# Substitutions in a minibinder against glutathione-specific gamma-glutamylcyclotransferase

The target, an enzyme from Alphaproteobacteria: MTGDAGRDDKWVFGYGSLLWRPGFTCEERAQALLRDYHRSFCIYSHHYRGTPENPGLVLGLSAGGECHGMAFRVKPQNWPLVKAYLDERELVTNTYIPADVDVELADGRHVIAHTYVADPSHPQYAGNLPMRQAAEIITAAYGNVGPNLEYLENTVSHLDQMGIVDPPLHDLMDLVRREYGQLNMGAGI

The starting binder, 88 residues long: MSEENKRKIEQELDDLFGDLKFLVNWLIRNKEKASIELFNEMVQDFFDSSIFMLRPYFDDEEEFQALVKELREFEEFLKEEWKKLKNQ

Co-folded model of the target and the binder:
Amino acid sequence: MTGDAGRDDKWVFGYGSLLWRPGFTCEERAQALLRDYHRSFCIYSHHYRGTPENPGLVLGLSAGGECHGMAFRVKPQNWPLVKAYLDERELVTNTYIPADVDVELADGRHVIAHTYVADPSHPQYAGNLPMRQAAEIITAAYGNVGPNLEYLENTVSHLDQMGIVDPPLHDLMDLVRREYGQLNMGAGI
Amino acid sequence: MSEENKRKIEQELDDLFGDLKFLVNWLIRNKEKASIELFNEMVQDFFDSSIFMLRPYFDDEEEFQALVKELREFEEFLKEEWKKLKNQ
């Protein structure tokens, strides 16, 4: 029995836009659990969903807790190109760092998957903001791609469509809807 | 179809074409390593995933299939253009 790291298939773990739009070829996809990281709005966005003066928030993986997402199996011969694609797609702002993580697939298999985690040493790392503070930022911020609120709404909707449960993000969305609805309906006069 | 669903469809299509532009431009820059088979698989997965995300906003199956037909025609256009590019 060999225990070497021969030319085994490669895996990618997605927790955000990779879930609903991976953009690379894969042989298999499965619901997966990542322990010791959780999905949150922990990265300031200075251009796409906010400005340097009034930043927004976007998703990242922060240490602690757990994250339900998807794992994607990639043929070894495709891996160099797929990894280069993902690196260019995900490392544009240098707010993430690549990591190999152990994930548990829905069928009980454990695989090592490539993913991108928040860099806690980066100046744009927001950390674990109080939910009300995150809601205020998201409601106010607007960037080159559009309102930060649109990013949150799309993220929650897409996670729901994928059947991925994330109660803290739903709580955040509920808080934002309450605050946004008050402002737009004039209830705060 | 509700006005809210129309707005969601427009958002999804805008996101779709923005992400597609990124993918295709990346494949062009890497054309020496992106075989016809790899390109076709990546683009097909892209459209399959995008069509899946559009489905919930349609109540009428015929309207959904009309949009899917247009997207699949564009997918085939991209595959044919890539094949021409690789055969130069």
């Amino acid at each position: 029995m060999t225990g070497d790291a021969g030319r085994d298939d490669k895996w990618v773990f997605g927790y955000g836009s990779l879930l609903w739009r991976p953009g690379f070829t894969c042989e298999e996809r499965a619901q997966a659990l990542l322990r010791d990281y959780h999905r949150s709005f922990c990265i300031y966005s200075h251009h796409y969903r906010g400005t340097p003066e009034n930043p927004g928030l976007v998703l990242g993986l922060s240490a602690g807790g757990e994250c339900h997402g998807m794992a994607f199996r990639v043929k070894p011969q495709n891996w160099p190109l797929v990894k280069a694609y993902l690196d260019e797609r995900e490392l544009v702002t240098n707010t993430y760092i690549p990591a190999d993580v152990d994930v548990e697939l829905a069928d009980g298999r454990h695989v090592i998957a490539h993913t991108y985690v928040a860099d806690p040493s980066h100046p744009q790392y927001a950390g674990n903001l109080p939910m009300r503070q995150a809601a205020e930022i998201i409601t106010a911020a607007y960037g080159n791609v559009g309102p930060n609120l649109e990013y949150l709404e799309n993220t929650v909707s897409h996670l729901d469509q994928m059947g991925i449960v994330d109660p803290p993000l739903h709580d955040l969305m509920d808080l934002v809807r309450r605050e946004y609805g008050q402002l737009n309906m004039g209830a705060g006069i | 179809m509700s006005e809210e669903n129309k707005r969601k469809i427009e958002q999804e299509l805008d996101d779709l074409f923005g992400d597609l532009k990124f993918l295709v431009n990346w494949l062009i820059r890497n054309k020496e390593k992106a075989s016809i088979e790899l390109f076709n698989e990546m683009v097909q997965d892209f459209f399959d995933s995008s069509i899946f995300m559009l489905r919930p906003y349609f109540d009428d199956e015929e309207e959904f299939q009309a949009l899917v037909k247009e997207l699949r025609e564009f997918e085939e256009f991209l595959k044919e253009e890539w094949k021409k590019l690789k055969n130069q």

The site includes a target loop running from R21 to T25, a helical face bearing L81, A84, Y85 and E88, and a second helical patch around E150, H158 and Q161. The binder meets these with its helices 1 and 2. All structures and binding effects here are computed, and none is measured.

Each round makes one substitution in the running best, which is initially the starting binder.

## Round 1: N30F

Binder N30, in helix 1, rests against target L81. Introducing N30F is predicted to lower binding sharply, so it is dropped.

The phenylalanine only grazes L81, and binder W26 loses its hydrogen bond to target E88. A hydrophobic ring beside a leucine sounds reasonable, but this one probably does not fit the space, though the contacts hardly explain so large a loss.

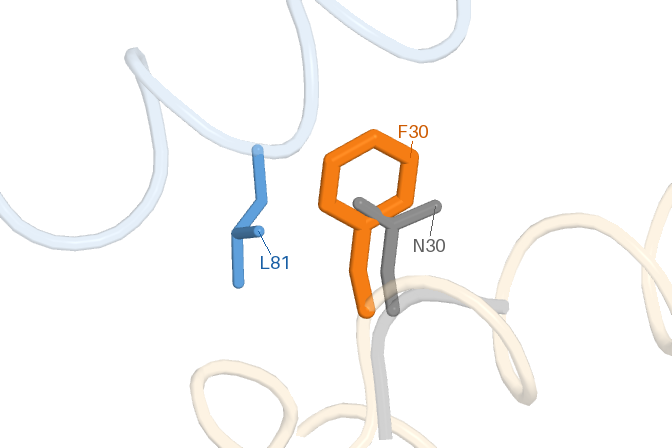
N30F beside target L81, with the old side chain in gray, the new one in orange and target residues in blue. Only one of the repeated predictions is pictured each time, with dashes for its possible hydrogen bonds; a bond that most other predictions lack is treated as absent in the text.

## Round 2: Q11Y

Binder Q11, in helix 1, lies against target E150 and hydrogen bonds to it. In the model, Q11Y renders the binder no more or less sticky, and Q11 stays.

The tyrosine contacts target E150 and N154 and hydrogen bonds to target R49 instead. Exchanging one polar partner for another seems to be an even trade.

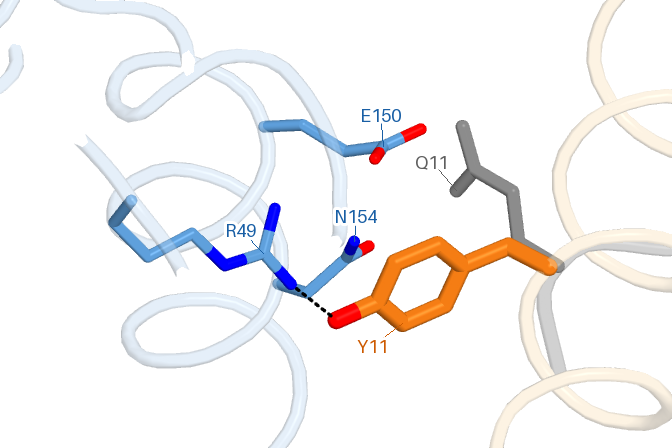
Q11Y with target R49, E150 and N154.

## Round 3: E12I

Next along helix 1, binder E12 hydrogen bonds to target H158. Where E12I is made, predicted affinity is preserved, and the running best is unchanged.

Isoleucine leans on H158, so nonpolar contact may compensate for the missing bond. Around target R21, binder D15 gains a salt bridge while binder S50 loses a hydrogen bond.

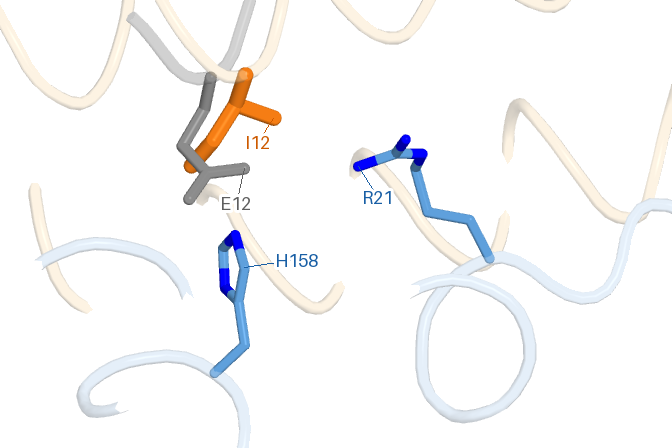
E12I with target R21 and H158.

## Round 4: L23Y

Binder L23, in helix 1, sits against target Y85. Modelling L23Y suggests poorer binding, so the leucine stays.

The tyrosine still touches Y85, and new salt bridges even appear elsewhere. The contacts do not account for the loss, though a larger, more polar side chain may sit less comfortably here.

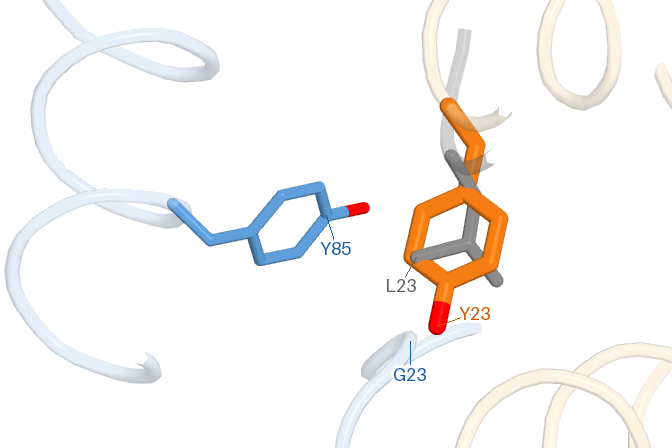
L23Y with target G23 and Y85.

## Round 5: R29Y

Binder R29, in helix 1, forms a salt bridge with target E88. Introducing R29Y is expected to weaken binding, and it is set aside.

The tyrosine finds no lasting partner, and the hydrogen bond from binder W26 to E88 also disappears. Leaving that carboxylate without its positive partner is the likely cost.

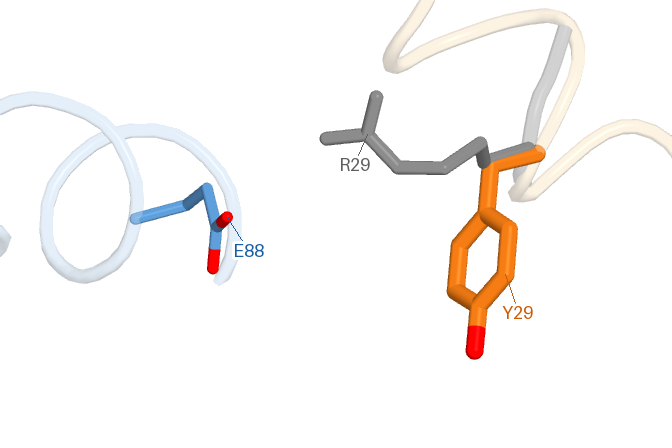
R29Y with target E88.

## Round 6: W26L

Binder W26, in helix 1, covers target L81, A84, Y85 and E88 and hydrogen bonds to E88. W26L renders the binder less sticky in the prediction, so it is not kept.

Leucine reaches L81, Y85 and E88 but loses A84 and the hydrogen bond. A branched aliphatic group probably covers this helical face less well than a flat ring.

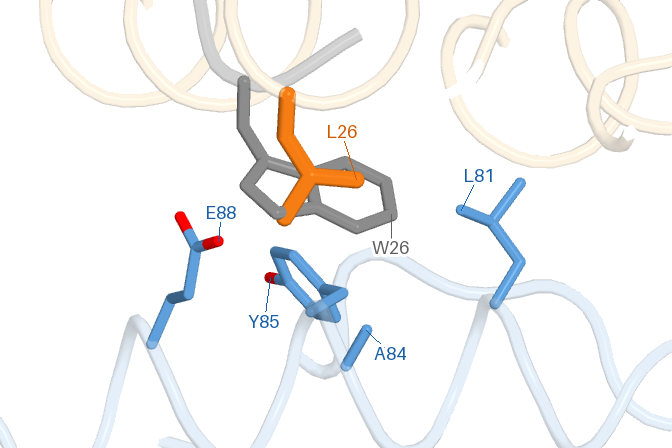
W26L with target L81, A84, Y85 and E88.

## Round 7: D45S

Binder D45, in helix 2, forms a salt bridge with the target's R29. Where D45S is made, computed affinity climbs, and this becomes the running best.

Serine settles against target G23 and F24 and hydrogen bonds to their backbone. Salt bridges also appear from binder E12 to target R21 and from binder E37 to target K75. A small hydroxyl side chain plausibly lets the helix nestle against the loop, which seems worth more than the original ion pair.

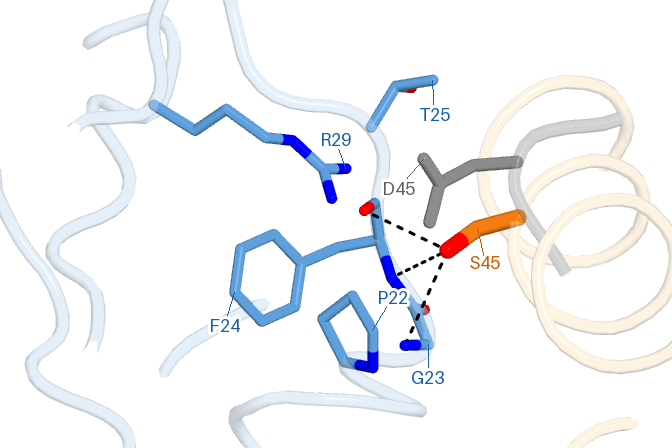
D45S with target P22, G23, F24, T25 and R29.

## Round 8: W26F

With S45 in place, binder W26 still spans target L81, A84, Y85 and E88, and hydrogen bonds to E88. Modelling W26F suggests better binding, so the running best now carries both D45S and W26F.

Phenylalanine touches the same residues without the hydrogen bond, and binder E41 loses its hydrogen bonds to target T25 and N78. Taken with the leucine result, this implies that aromatic coverage matters more than the bond to E88. The smaller ring may fit more easily, but the contacts do not show why it wins.

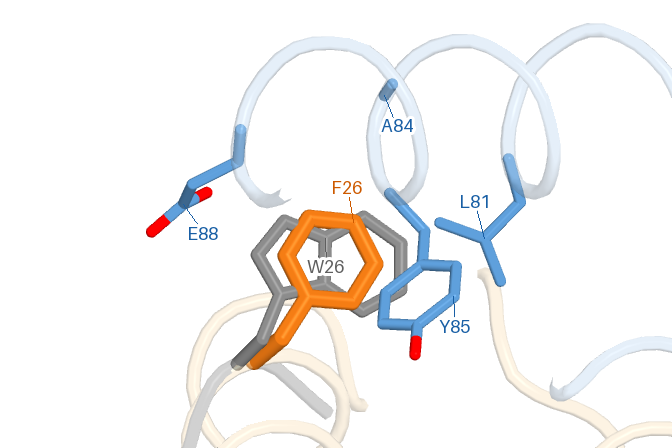
W26F with target L81, A84, Y85 and E88.

## Round 9: S45N

Binder S45 holds the backbone of target G23 and F24 through hydrogen bonds. Introducing S45N is predicted to lower binding, and serine remains.

Asparagine merely brushes target P22, G23, F24 and R29. It is about the size of aspartate, and both fare worse than serine, which points to size as the constraint rather than charge alone.

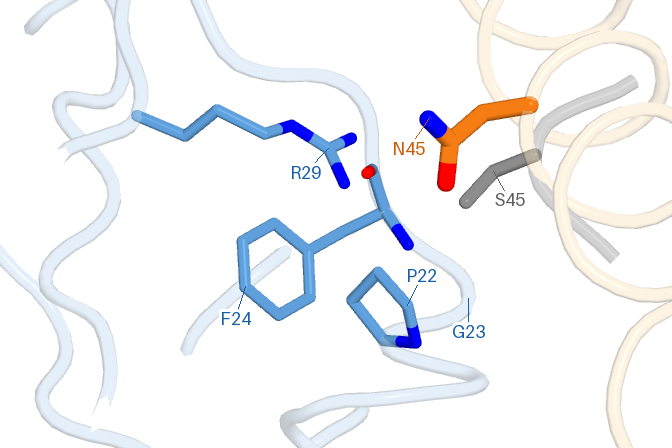
S45N with target P22, G23, F24 and R29.

## Round 10: S50F

Binder S50, in helix 2, hydrogen bonds to target R21. In the model, S50F makes the binder less sticky, so it is discarded.

The ring makes no persistent target contact. Binder D15 also loses its hydrogen bond to R21, and binder S45 lets go of target G23. The added bulk appears to unsettle the fit along the loop.

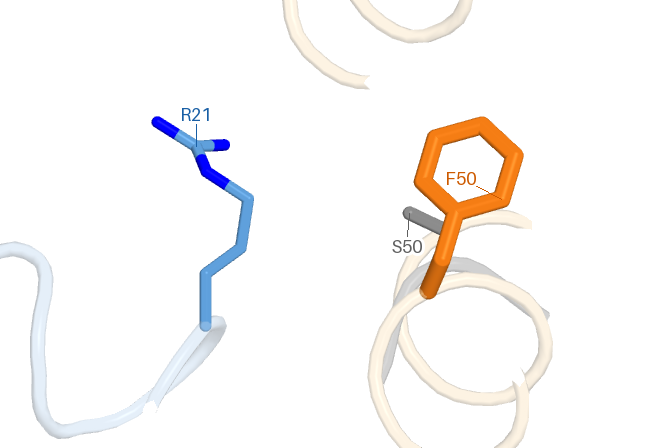
S50F with target R21.

## Round 11: F26Y

Binder F26 lies across target L81, A84, Y85 and E88. Where F26Y is made, predicted affinity holds steady, and F26 is retained.

Tyrosine keeps that footprint and adds hydrogen bonds to the backbone of L81 and Y85. The ring again seems to do the work, and the new bonds may only repay the cost of taking a hydroxyl out of water.

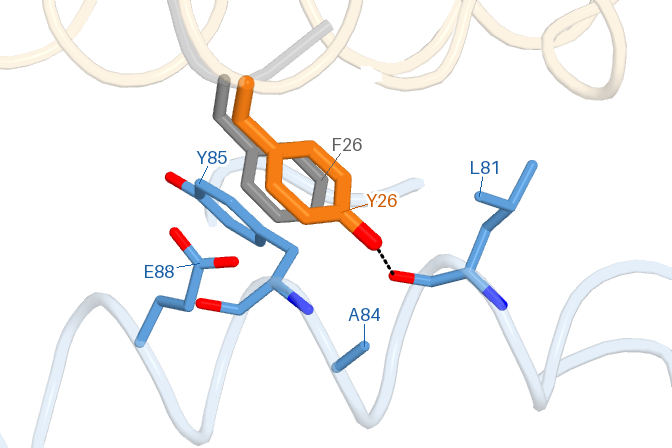
F26Y with target L81, A84, Y85 and E88.

## Round 12: E12D

Binder E12 now has both a salt bridge to target R21 and a hydrogen bond to target H158. Modelling E12D suggests poorer binding, so glutamate stays.

Aspartate keeps the charge but scarcely reaches either partner, and binder S45 loses hold of target G23. Being one methylene shorter is the likely problem, and aspartate is also a weaker helix former.

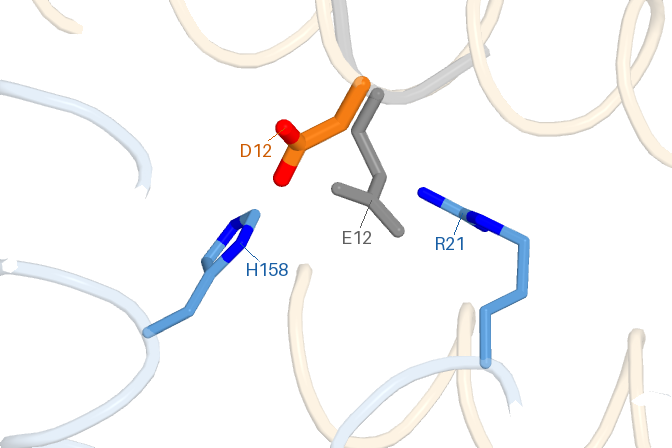
E12D with target R21 and H158.

## Round 13: E37Q

Binder E37, in helix 2, pairs with target K75. Introducing E37Q is expected to leave binding intact, and the running best keeps E37.

Glutamine has no stable target contact, so the salt bridge apparently contributes little. That is common for ion pairs that must compete with water.

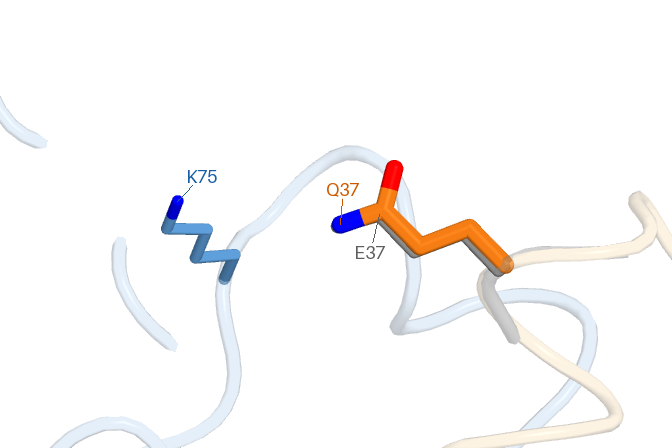
E37Q with target K75.

## Round 14: F46H

Binder F46, in helix 2, touches target R21, G23 and Y85. F46H leaves the modelled binder about as sticky as before, and it is not adopted.

Histidine keeps the G23 contact and hydrogen bonds to Y85, while binder M53 picks up contact with R21. A polar ring seems able to exchange some packing for a hydrogen bond here.

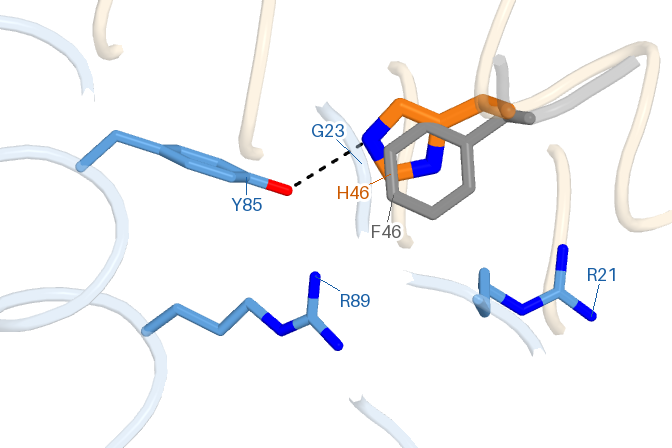
F46H with target R21, G23, Y85 and R89.

## Round 15: E12A

Binder E12 still links target R21 and H158. Where E12A is made, computed affinity slips, so the running best stands.

Alanine only skims R21 and misses H158. Because alanine favors helices, poor reach is a better shared explanation for this and E12D than helix stability. Isoleucine, tolerated in the starting binder, lacked the charge but did touch H158.

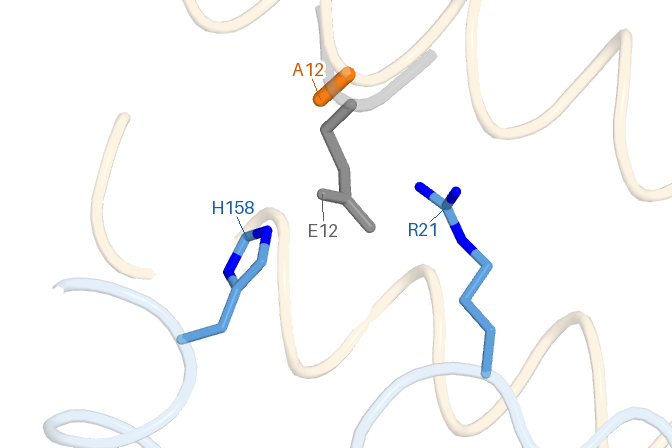
E12A with target R21 and H158.

## Round 16: K21E

Binder K21, in helix 1, has no regular contact with the target. Modelling K21E suggests unchanged binding, and lysine is kept.

Glutamate makes no lasting contact either, so the charge reversal probably happens too far from the target to matter.

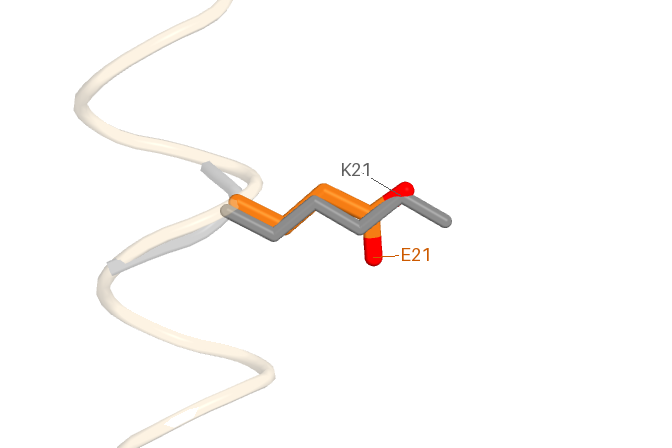
K21E, with no target residue near enough to draw.

## The overall best and what this target wants

The best design carries D45S and W26F and is predicted to bind far better than the starting binder.

Its sequence: MSEENKRKIEQELDDLFGDLKFLVNFLIRNKEKASIELFNEMVQSFFDSSIFMLRPYFDDEEEFQALVKELREFEEFLKEEWKKLKNQ

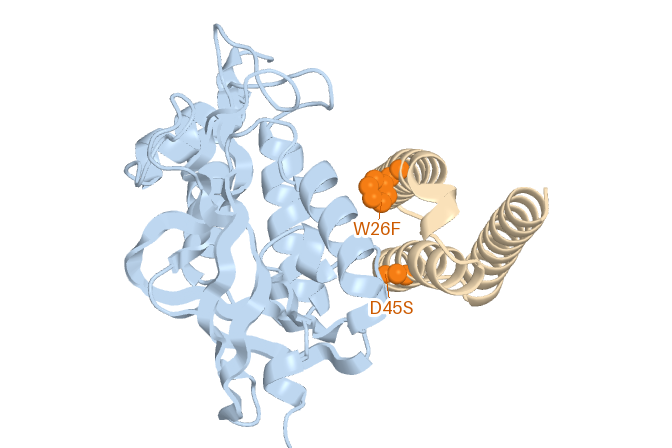
The final complex, with the target in pale blue, the binder in pale orange, and the W26F and D45S side chains as orange spheres.

On the target's L81 to E88 face, the predictions favor an aromatic ring at binder position 26, with phenylalanine or tyrosine ahead of tryptophan and leucine behind it. Around that ring, they favor keeping binder L23 against target Y85, binder N30 against target L81, and the positive binder R29 opposite target E88.

Along the target loop, they favor small polar side chains, with binder S45 bonding to the G23 and F24 backbone and binder S50 to R21. Binder position 12 appears to need enough reach to touch target H158, and glutamate also engages target R21. Binder F22 on target Y85 and R89, M42 on target F24, and M53 on target W20, H158, Q161 and M162 add packing, though none of these was varied.

Binder positions 11, 21, 37 and 46 each tolerate the one alternative tried. The predictions argue against bulky rings at binder positions 23, 29, 30 and 50, against aspartate or asparagine at 45, and against aspartate or alanine at 12.